# Minibinder mutations against a bacterial HEAT repeat protein

The target is a HEAT repeat domain-containing protein from bacteria.

Target sequence: MTIIDKLATSLHRKDEGPNQELAKEIANRDDRAAVKELVDNLHHSDKNIQSDCIKVLYEIGDLQPSLIAEYIQEFVAMLDHKNNRLVWGL

Starting binder sequence: DNSEEELLEELADLLEKRVKEYGDEELEMIITMIFPAVKANPDVISAIEIARIFKDKLEIMIQKVDDEEDKEFLEELKEEIEELIEKYQ

Computed backbone of the complex, before any changes:
Amino acid sequence: MTIIDKLATSLHRKDEGPNQELAKEIANRDDRAAVKELVDNLHHSDKNIQSDCIKVLYEIGDLQPSLIAEYIQEFVAMLDHKNNRLVWGL
Amino acid sequence: DNSEEELLEELADLLEKRVKEYGDEELEMIITMIFPAVKANPDVISAIEIARIFKDKLEIMIQKVDDEEDKEFLEELKEEIEELIEKYQ
Repeated sequence: MTIIDKLATSLHRKDEGPNQELAKEIANRDDRAAVKELVDNLHHSDKNIQSDCIKVLYEIGDLQPSLIAEYIQEFVAMLDHKNNRLVWGL
Repeated sequence: DNSEEELLEELADLLEKRVKEYGDEELEMIITMIFPAVKANPDVISAIEIARIFKDKLEIMIQKVDDEEDKEFLEELKEEIEELIEKYQ
């Protein structure tokens, strides 16, 4: 079972419970491989999966920012790659 | 302790405020998680470096945006970031 299989979207849930629970599990275990898997899916073709990956990474960053720190450049690139010309404008 | 933390705090406050005005929750999350990560691991990137990266991204976006109100917003934000860079460099 991959990290993606545990996201709210993959579990057919509309609440944030699964994403928050997954973030706590990853942070508590210092699971760097799981963080990498989430980062690798920031450009997933399914927008709901992208959104859940962002939400889980956000929660991990709130709990243990050092886990996501090495991916700062990927997060900055995500601002450009959301392909939304209004990302900064509105 | 001082210049680094002060710049990072001012930059974070500025960007979080401006992005919140925009109302894109995902953009707000991305912006909000970057700054604790920079603070937690300064060996990866410094506050001045991240400020310059945001300035450079804004310059690119300004060239791409067609809407004049959006362009003016981006230019104002870029100027505010440039003022912070000048203050702390």

Every structure and effect on binding described here comes from computation rather than experiment.

## Step 1: Phe54 and Leu77

With aspartate in place of the binder's Phe54 and methionine in place of its Leu77, the design ranks worse, so the starting sequence remains the current lead. The original side chains rest against target Leu79 and Trp88, respectively. The variant cannot be placed reliably on the target. A charge beside hydrophobic Leu79 is a plausible cause, but neither mutation is tested alone.

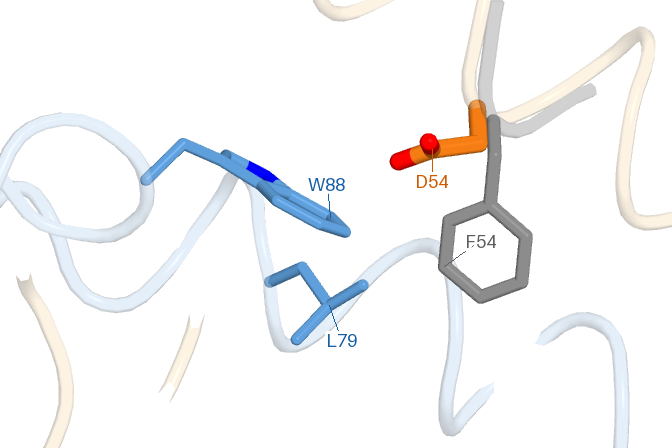
Aspartate in place of Phe54, overlaid on the earlier pose, with the old side chain gray, the new one orange and target Leu79 and Trp88 blue. Throughout, dashed lines are the polar contacts of just the one model drawn; only those that persist from model to model count as bonds in the text.

## Step 2: Ile34

Valine in place of Ile34 is predicted to be tolerated, without benefit, and is not kept. The shorter side chain on binder helix 2 still reaches target Phe75. Elsewhere, some packing around target Trp88 disappears, while binder Lys64 gains a salt bridge to target Asp80.

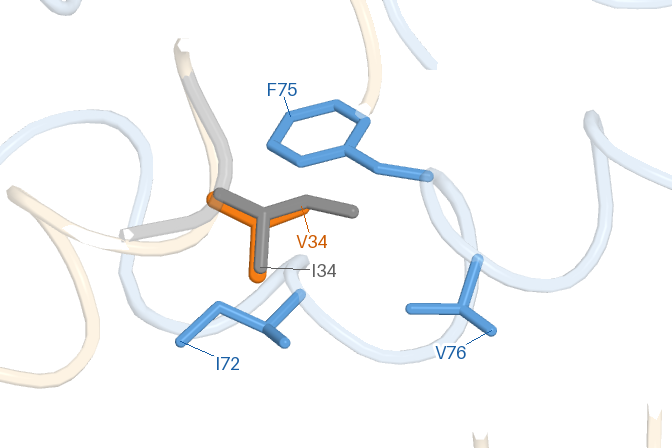
Valine in place of Ile34, with target Ile72, Phe75 and Val76.

## Step 3: Tyr22

Arginine in place of Tyr22 leaves the ranking about the same, and the current lead stands. This helix 1 tyrosine lies against target Leu86, Val87 and Leu90. Arginine keeps the Leu90 contact and hydrogen-bonds to the backbone of target Gly89, perhaps offsetting the lost packing.

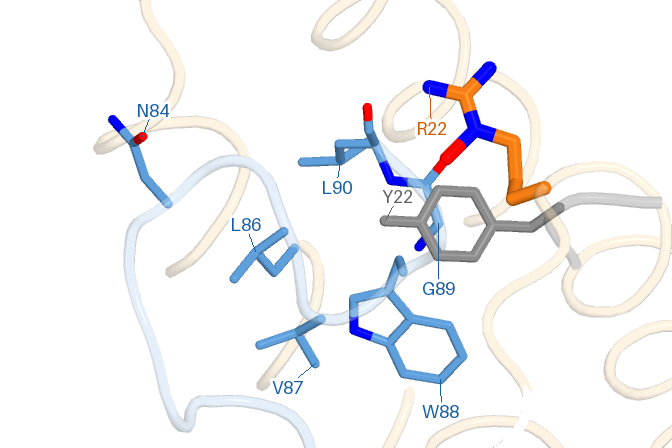
Arginine in place of Tyr22, with target Leu86, Val87, Gly89 and Leu90.

## Step 4: Ile34 and Ile50

Arginine in place of Ile34, together with alanine in place of Ile50, is predicted to be severely damaging, and both are dropped. Ile34 meets target Phe75, whereas Ile50 on helix 3 only grazes target Ile72 and Val76. No dependable model of the new complex emerges. Burying arginine against a nonpolar surface would be costly, though the alanine could also weaken the binder's fold.

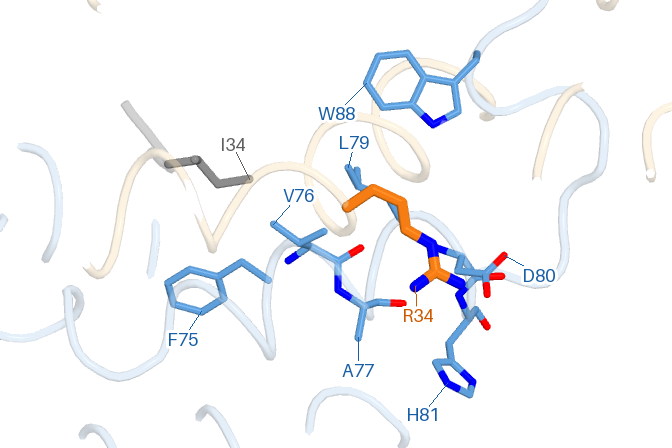
Arginine in place of Ile34, overlaid on the earlier pose, with target Phe75, Val76 and Leu79.

## Step 5: Glu21, Ile31 and Phe73

This step puts aspartate in place of Glu21, phenylalanine in place of Ile31 and leucine in place of Phe73. The variant ranks about level with the current lead and is set aside. Position 21 has no lasting target contact in either form. Position 31 loses target Leu79 and Trp88, and position 73 trades Trp88 for target Leu90. New contacts from binder Met61 to target Asn84 and Arg85 may compensate.

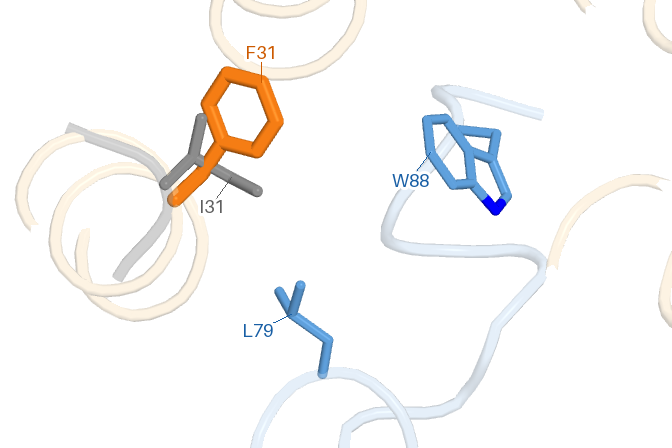
Phenylalanine in place of Ile31, with target Leu79 and Trp88.

## Step 6: Ile30

Valine in place of Ile30 is expected to leave affinity essentially unchanged and is not adopted. Isoleucine on helix 2 sits among target Ile54, Phe75, Met78 and Leu79. Valine retains only Phe75 and Leu79, which suggests that this hydrophobic patch need not be completely filled.

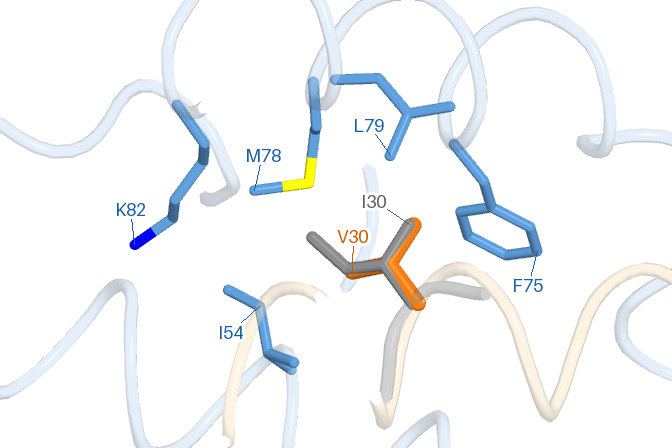
Valine in place of Ile30, with target Ile54, Phe75, Met78 and Leu79.

## Step 7: Ser3

Lysine in place of Ser3 is predicted to be neutral, so serine stays. Neither residue engages the target consistently from the start of helix 1, which probably explains the lack of effect.

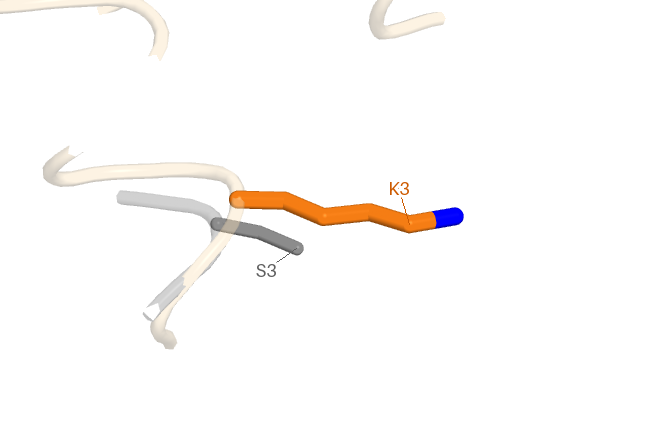
Lysine in place of Ser3, with no target residue near enough to show.

## Step 8: Asp70

With leucine in place of Asp70, the design ranks far better and becomes the current lead. The helix 4 aspartate lies against target Gly89 and Leu90, while leucine merely brushes target Leu86. Binder Met61 now meets Leu86, binder Val44 reaches target Ile72, and binder Ile30 exchanges target Phe75 for Lys82. Some packing around target Trp88 is lost. Removing a charge from nonpolar surroundings may help, but leucine's own faint contact does not explain so large a gain.

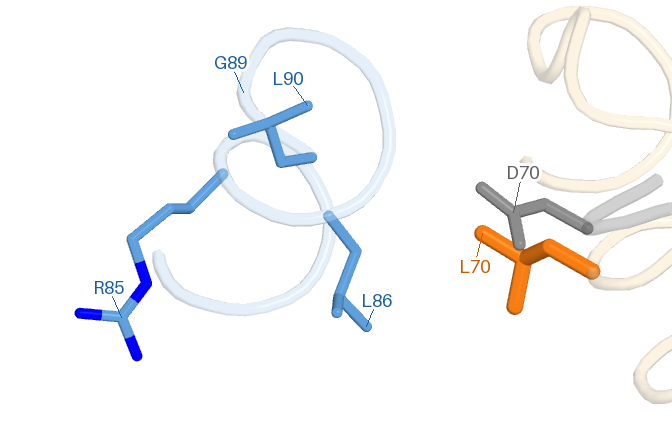
Leucine in place of Asp70, with target Leu86, Gly89 and Leu90.

## Step 9: Leu27 and Ala37

Phenylalanine in place of Leu27 and leucine in place of Ala37 are together predicted to destabilize the complex greatly, and neither is kept. On helix 2, position 27 moves from target Lys82 to Leu79 and Leu86. Ala37 fits against target Ile68 and Ile72, and leucine additionally reaches Pro65, Ala69 and Phe75. Meanwhile, binder Met29, Ile30 and Thr32 lose target Ile54, Met78 and Tyr58, respectively. The extra bulk at either site may lever the helix out of position.

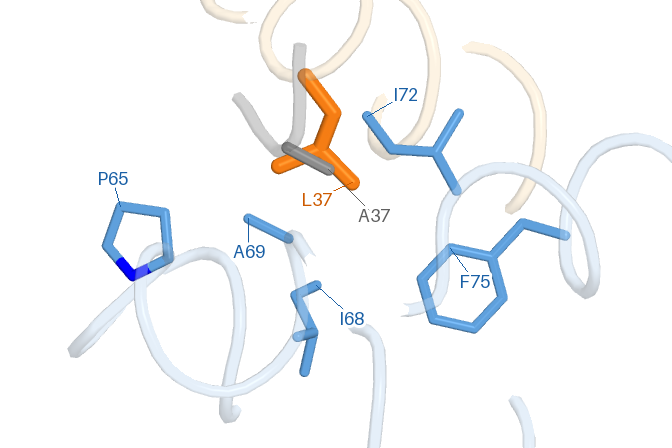
Leucine in place of Ala37, with target Pro65, Ile68, Ala69, Ile72 and Phe75.

## Step 10: Ile53

Valine in place of Ile53 makes no real difference to the ranking and is not carried forward. Both side chains only skim target Val76 from helix 3, so there is apparently little contact to lose.

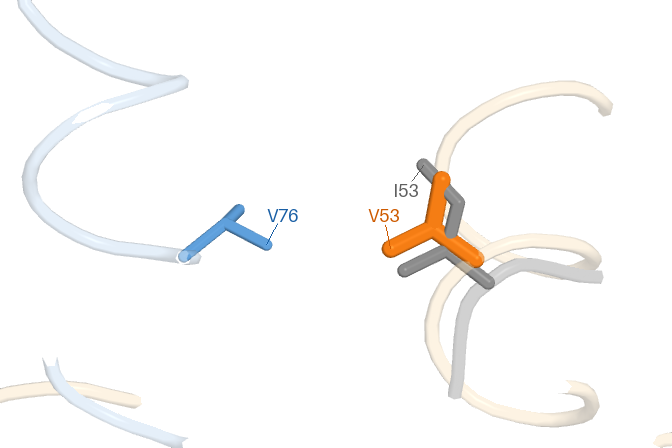
Valine in place of Ile53, with target Val76.

## Step 11: Asp24 and Glu26

Glycine in place of Asp24, combined with asparagine in place of Glu26, is expected to reduce affinity, and the current lead is retained. Loop position 24 has no persistent partner before or after. Glu26 hydrogen-bonds to target Ser51, forms a salt bridge with target Lys82 and touches target Ile54. The shorter, neutral asparagine keeps only Ile54. Losing those polar interactions is a likely cause, although glycine may also loosen the loop.

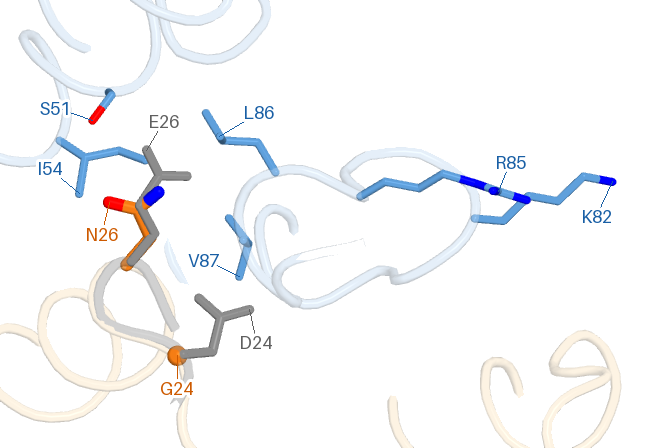
Asparagine in place of Glu26 and glycine in place of Asp24, with target Ser51, Ile54 and Lys82.

## Step 12: Ala40

Glycine in place of Ala40 is predicted to be advantageous and joins the current lead. Alanine at the end of helix 2 touches target Pro65 and Ser66. Glycine gives up both, and the binder shifts. Binder Tyr22 and Asp24 form backbone hydrogen bonds with target Gly89 and Val87, while binder Glu26 loses its salt bridge to target Lys82. The benefit may come from letting the binder settle differently.

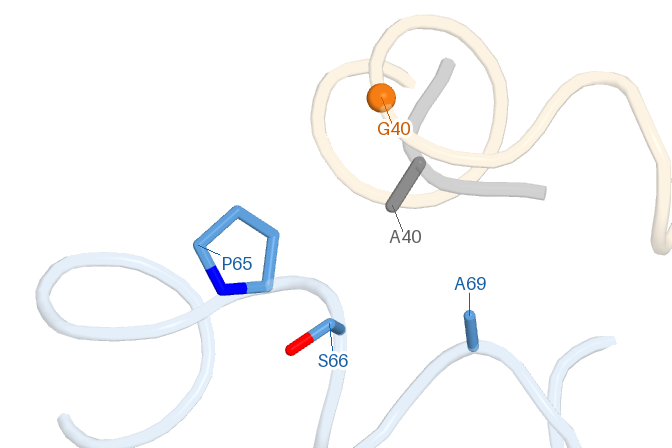
Glycine in place of Ala40, with target Pro65, Ser66 and Ala69.

## Step 13: Gly23, Glu26 and Phe73

A variant with glutamate in place of Gly23, lysine in place of Glu26 and methionine in place of Phe73 ranks far worse and is discarded. In the current lead, Gly23 lightly contacts target Val87 and Trp88, Phe73 leans on Trp88, and Glu26 pairs with target Ser51 and Arg85. The variant's binding geometry is too uncertain to read. Lysine could be repelled by Arg85, but the other mutations may contribute too.

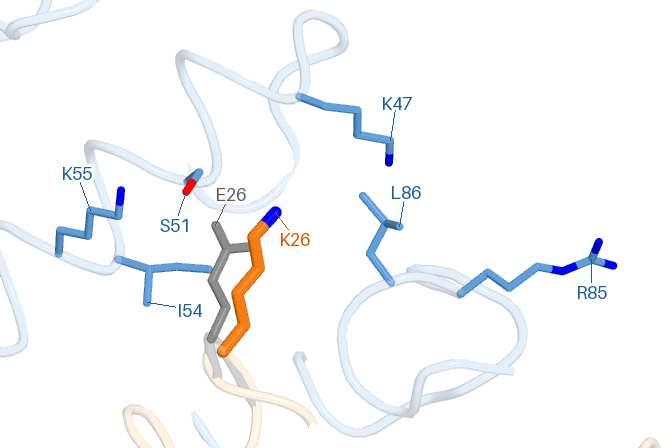
Lysine in place of Glu26, with target Lys47, Ser51, Lys55 and Arg85.

## Step 14: Thr32 and Pro36

Arginine in place of Thr32, paired with serine in place of Pro36, is predicted to stabilize the complex, and both are carried forward. Position 32 stays against target Tyr58, while position 36 moves from target Pro65 to Gly61. The binder repositions, giving up the backbone hydrogen bonds of step 12 as its Asp24 and Glu26 gain salt bridges to target Lys82. Removing proline may regularize helix 2, and arginine's long side chain may suit the tyrosine ring, but their effects cannot be separated.

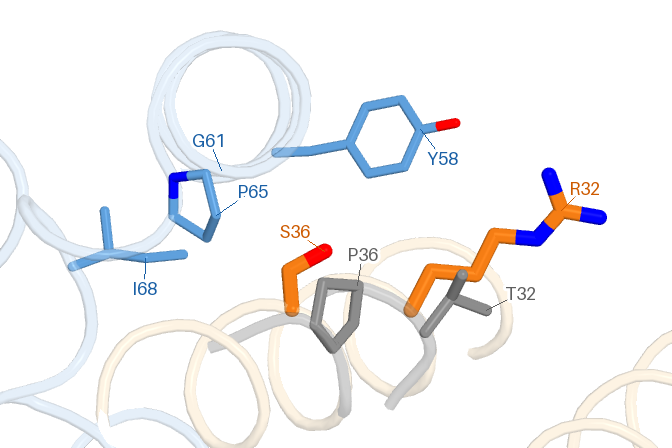
Serine in place of Pro36 and arginine in place of Thr32, with target Tyr58, Gly61 and Pro65.

## Step 15: Met33, Ile50 and Glu79

Here the binder takes isoleucine in place of Met33, leucine in place of Ile50 and lysine in place of Glu79. The set is expected to enhance affinity and enters the current lead. Ile33 preserves methionine's contacts with target Leu57, Tyr58 and Phe75 and adds target Ile54, which binder Met29 now also reaches. Position 50 loses its marginal contact with target Val76, and binder position 79 has no regular partner either way. A better fit at position 33 is plausible, though not tested separately.

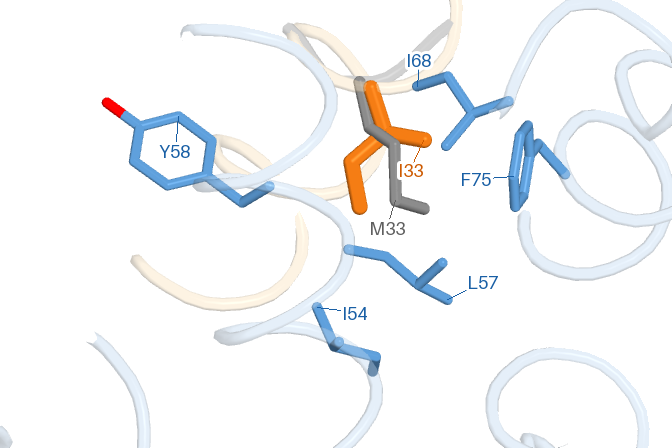
Isoleucine in place of Met33, with target Ile54, Leu57, Tyr58 and Phe75.

## Step 16: Ile33

Phenylalanine in place of Ile33 is predicted to be highly damaging, so isoleucine stays. The ring keeps the same partners and extends to target Leu42. However, binder Glu26 and Ile30 lose target Ile54, and binder Ser36 loses target Gly61. The site appears to accept methionine or isoleucine more readily than a large, rigid ring that displaces its neighbors.

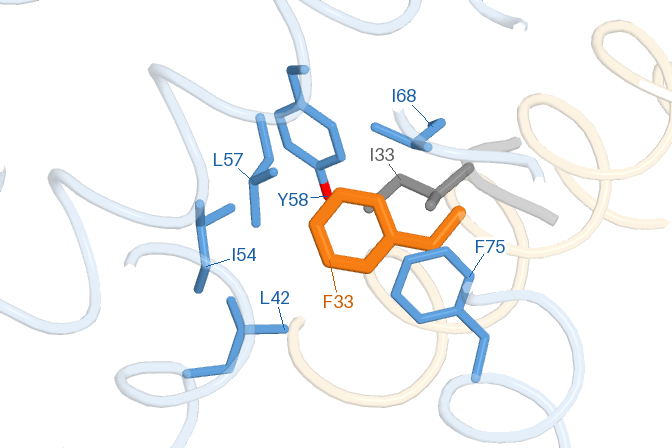
Phenylalanine in place of Ile33, with target Leu42, Ile54, Leu57, Tyr58 and Phe75.

## Step 17: Ile30 and Ile45

With leucine in place of Ile30 and methionine in place of Ile45, the design ranks about the same and is not adopted. Position 30 keeps target Met78 but swaps Ile54 and Lys82 for Phe75 and Leu79. In the loop, Met45 meets target Ile72 more fully than isoleucine does, while binder Met29 loses target Ile54. These exchanges seem to cancel out.

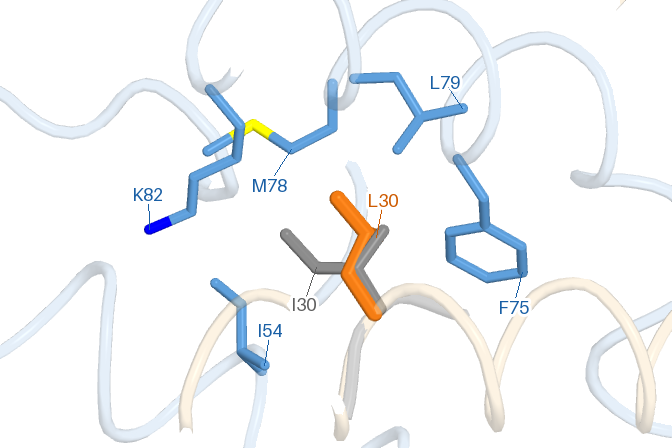
Leucine in place of Ile30, with target Ile54, Phe75, Met78, Leu79 and Lys82.

## The final design and what the target wants

The best design comes from step 15 and ranks far better than the start. Its new residues are Arg32, Ile33, Ser36, Gly40, Leu50, Leu70 and Lys79, and its interface is predicted with confidence.

Final binder sequence: DNSEEELLEELADLLEKRVKEYGDEELEMIIRIIFSAVKGNPDVISAIELARIFKDKLEIMIQKVDDEELKEFLEELKKEIEELIEKYQ

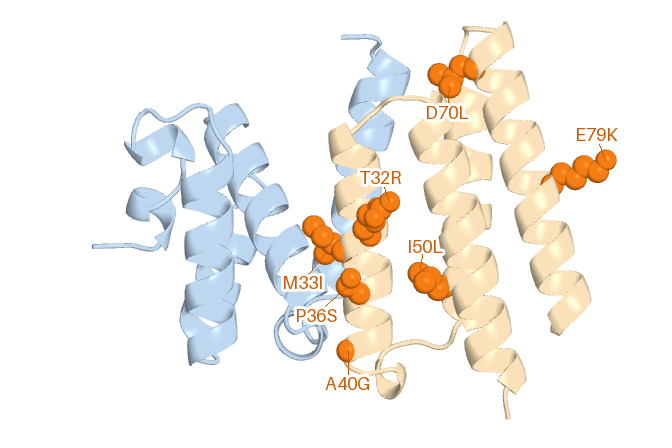
The final complex, with the target pale blue, the binder pale orange and side chains that differ from the start as orange spheres.

The predictions favor a binder whose helix 2 lays moderately sized hydrophobic side chains across target Ile54, Leu57, Tyr58, Ile72, Phe75 and Met78. Binder Met29, Ile30, Ile33, Ile34 and the small Ala37 carry this face, with valine tolerated at 30 or 34. Arg32 with Ser36 is favored as a pair, as is glycine at 40. On helix 3, binder Phe54 covers target Leu79, Lys57 pairs with target Asp80, and Met61 meets target Leu86. Leucine is strongly preferred to aspartate at binder position 70, despite little direct contact.

At the polar edge, the models favor acidic residues at binder positions 24 and 26, facing target Lys82 and Arg85. They disfavor phenylalanine at binder position 33. Judging only from combined mutations, they also argue against removing those acids, placing charges at 34 or 54, and enlarging 27 and 37 together. A bigger side chain can touch more of the target yet rank worse when its neighbors lose their contacts.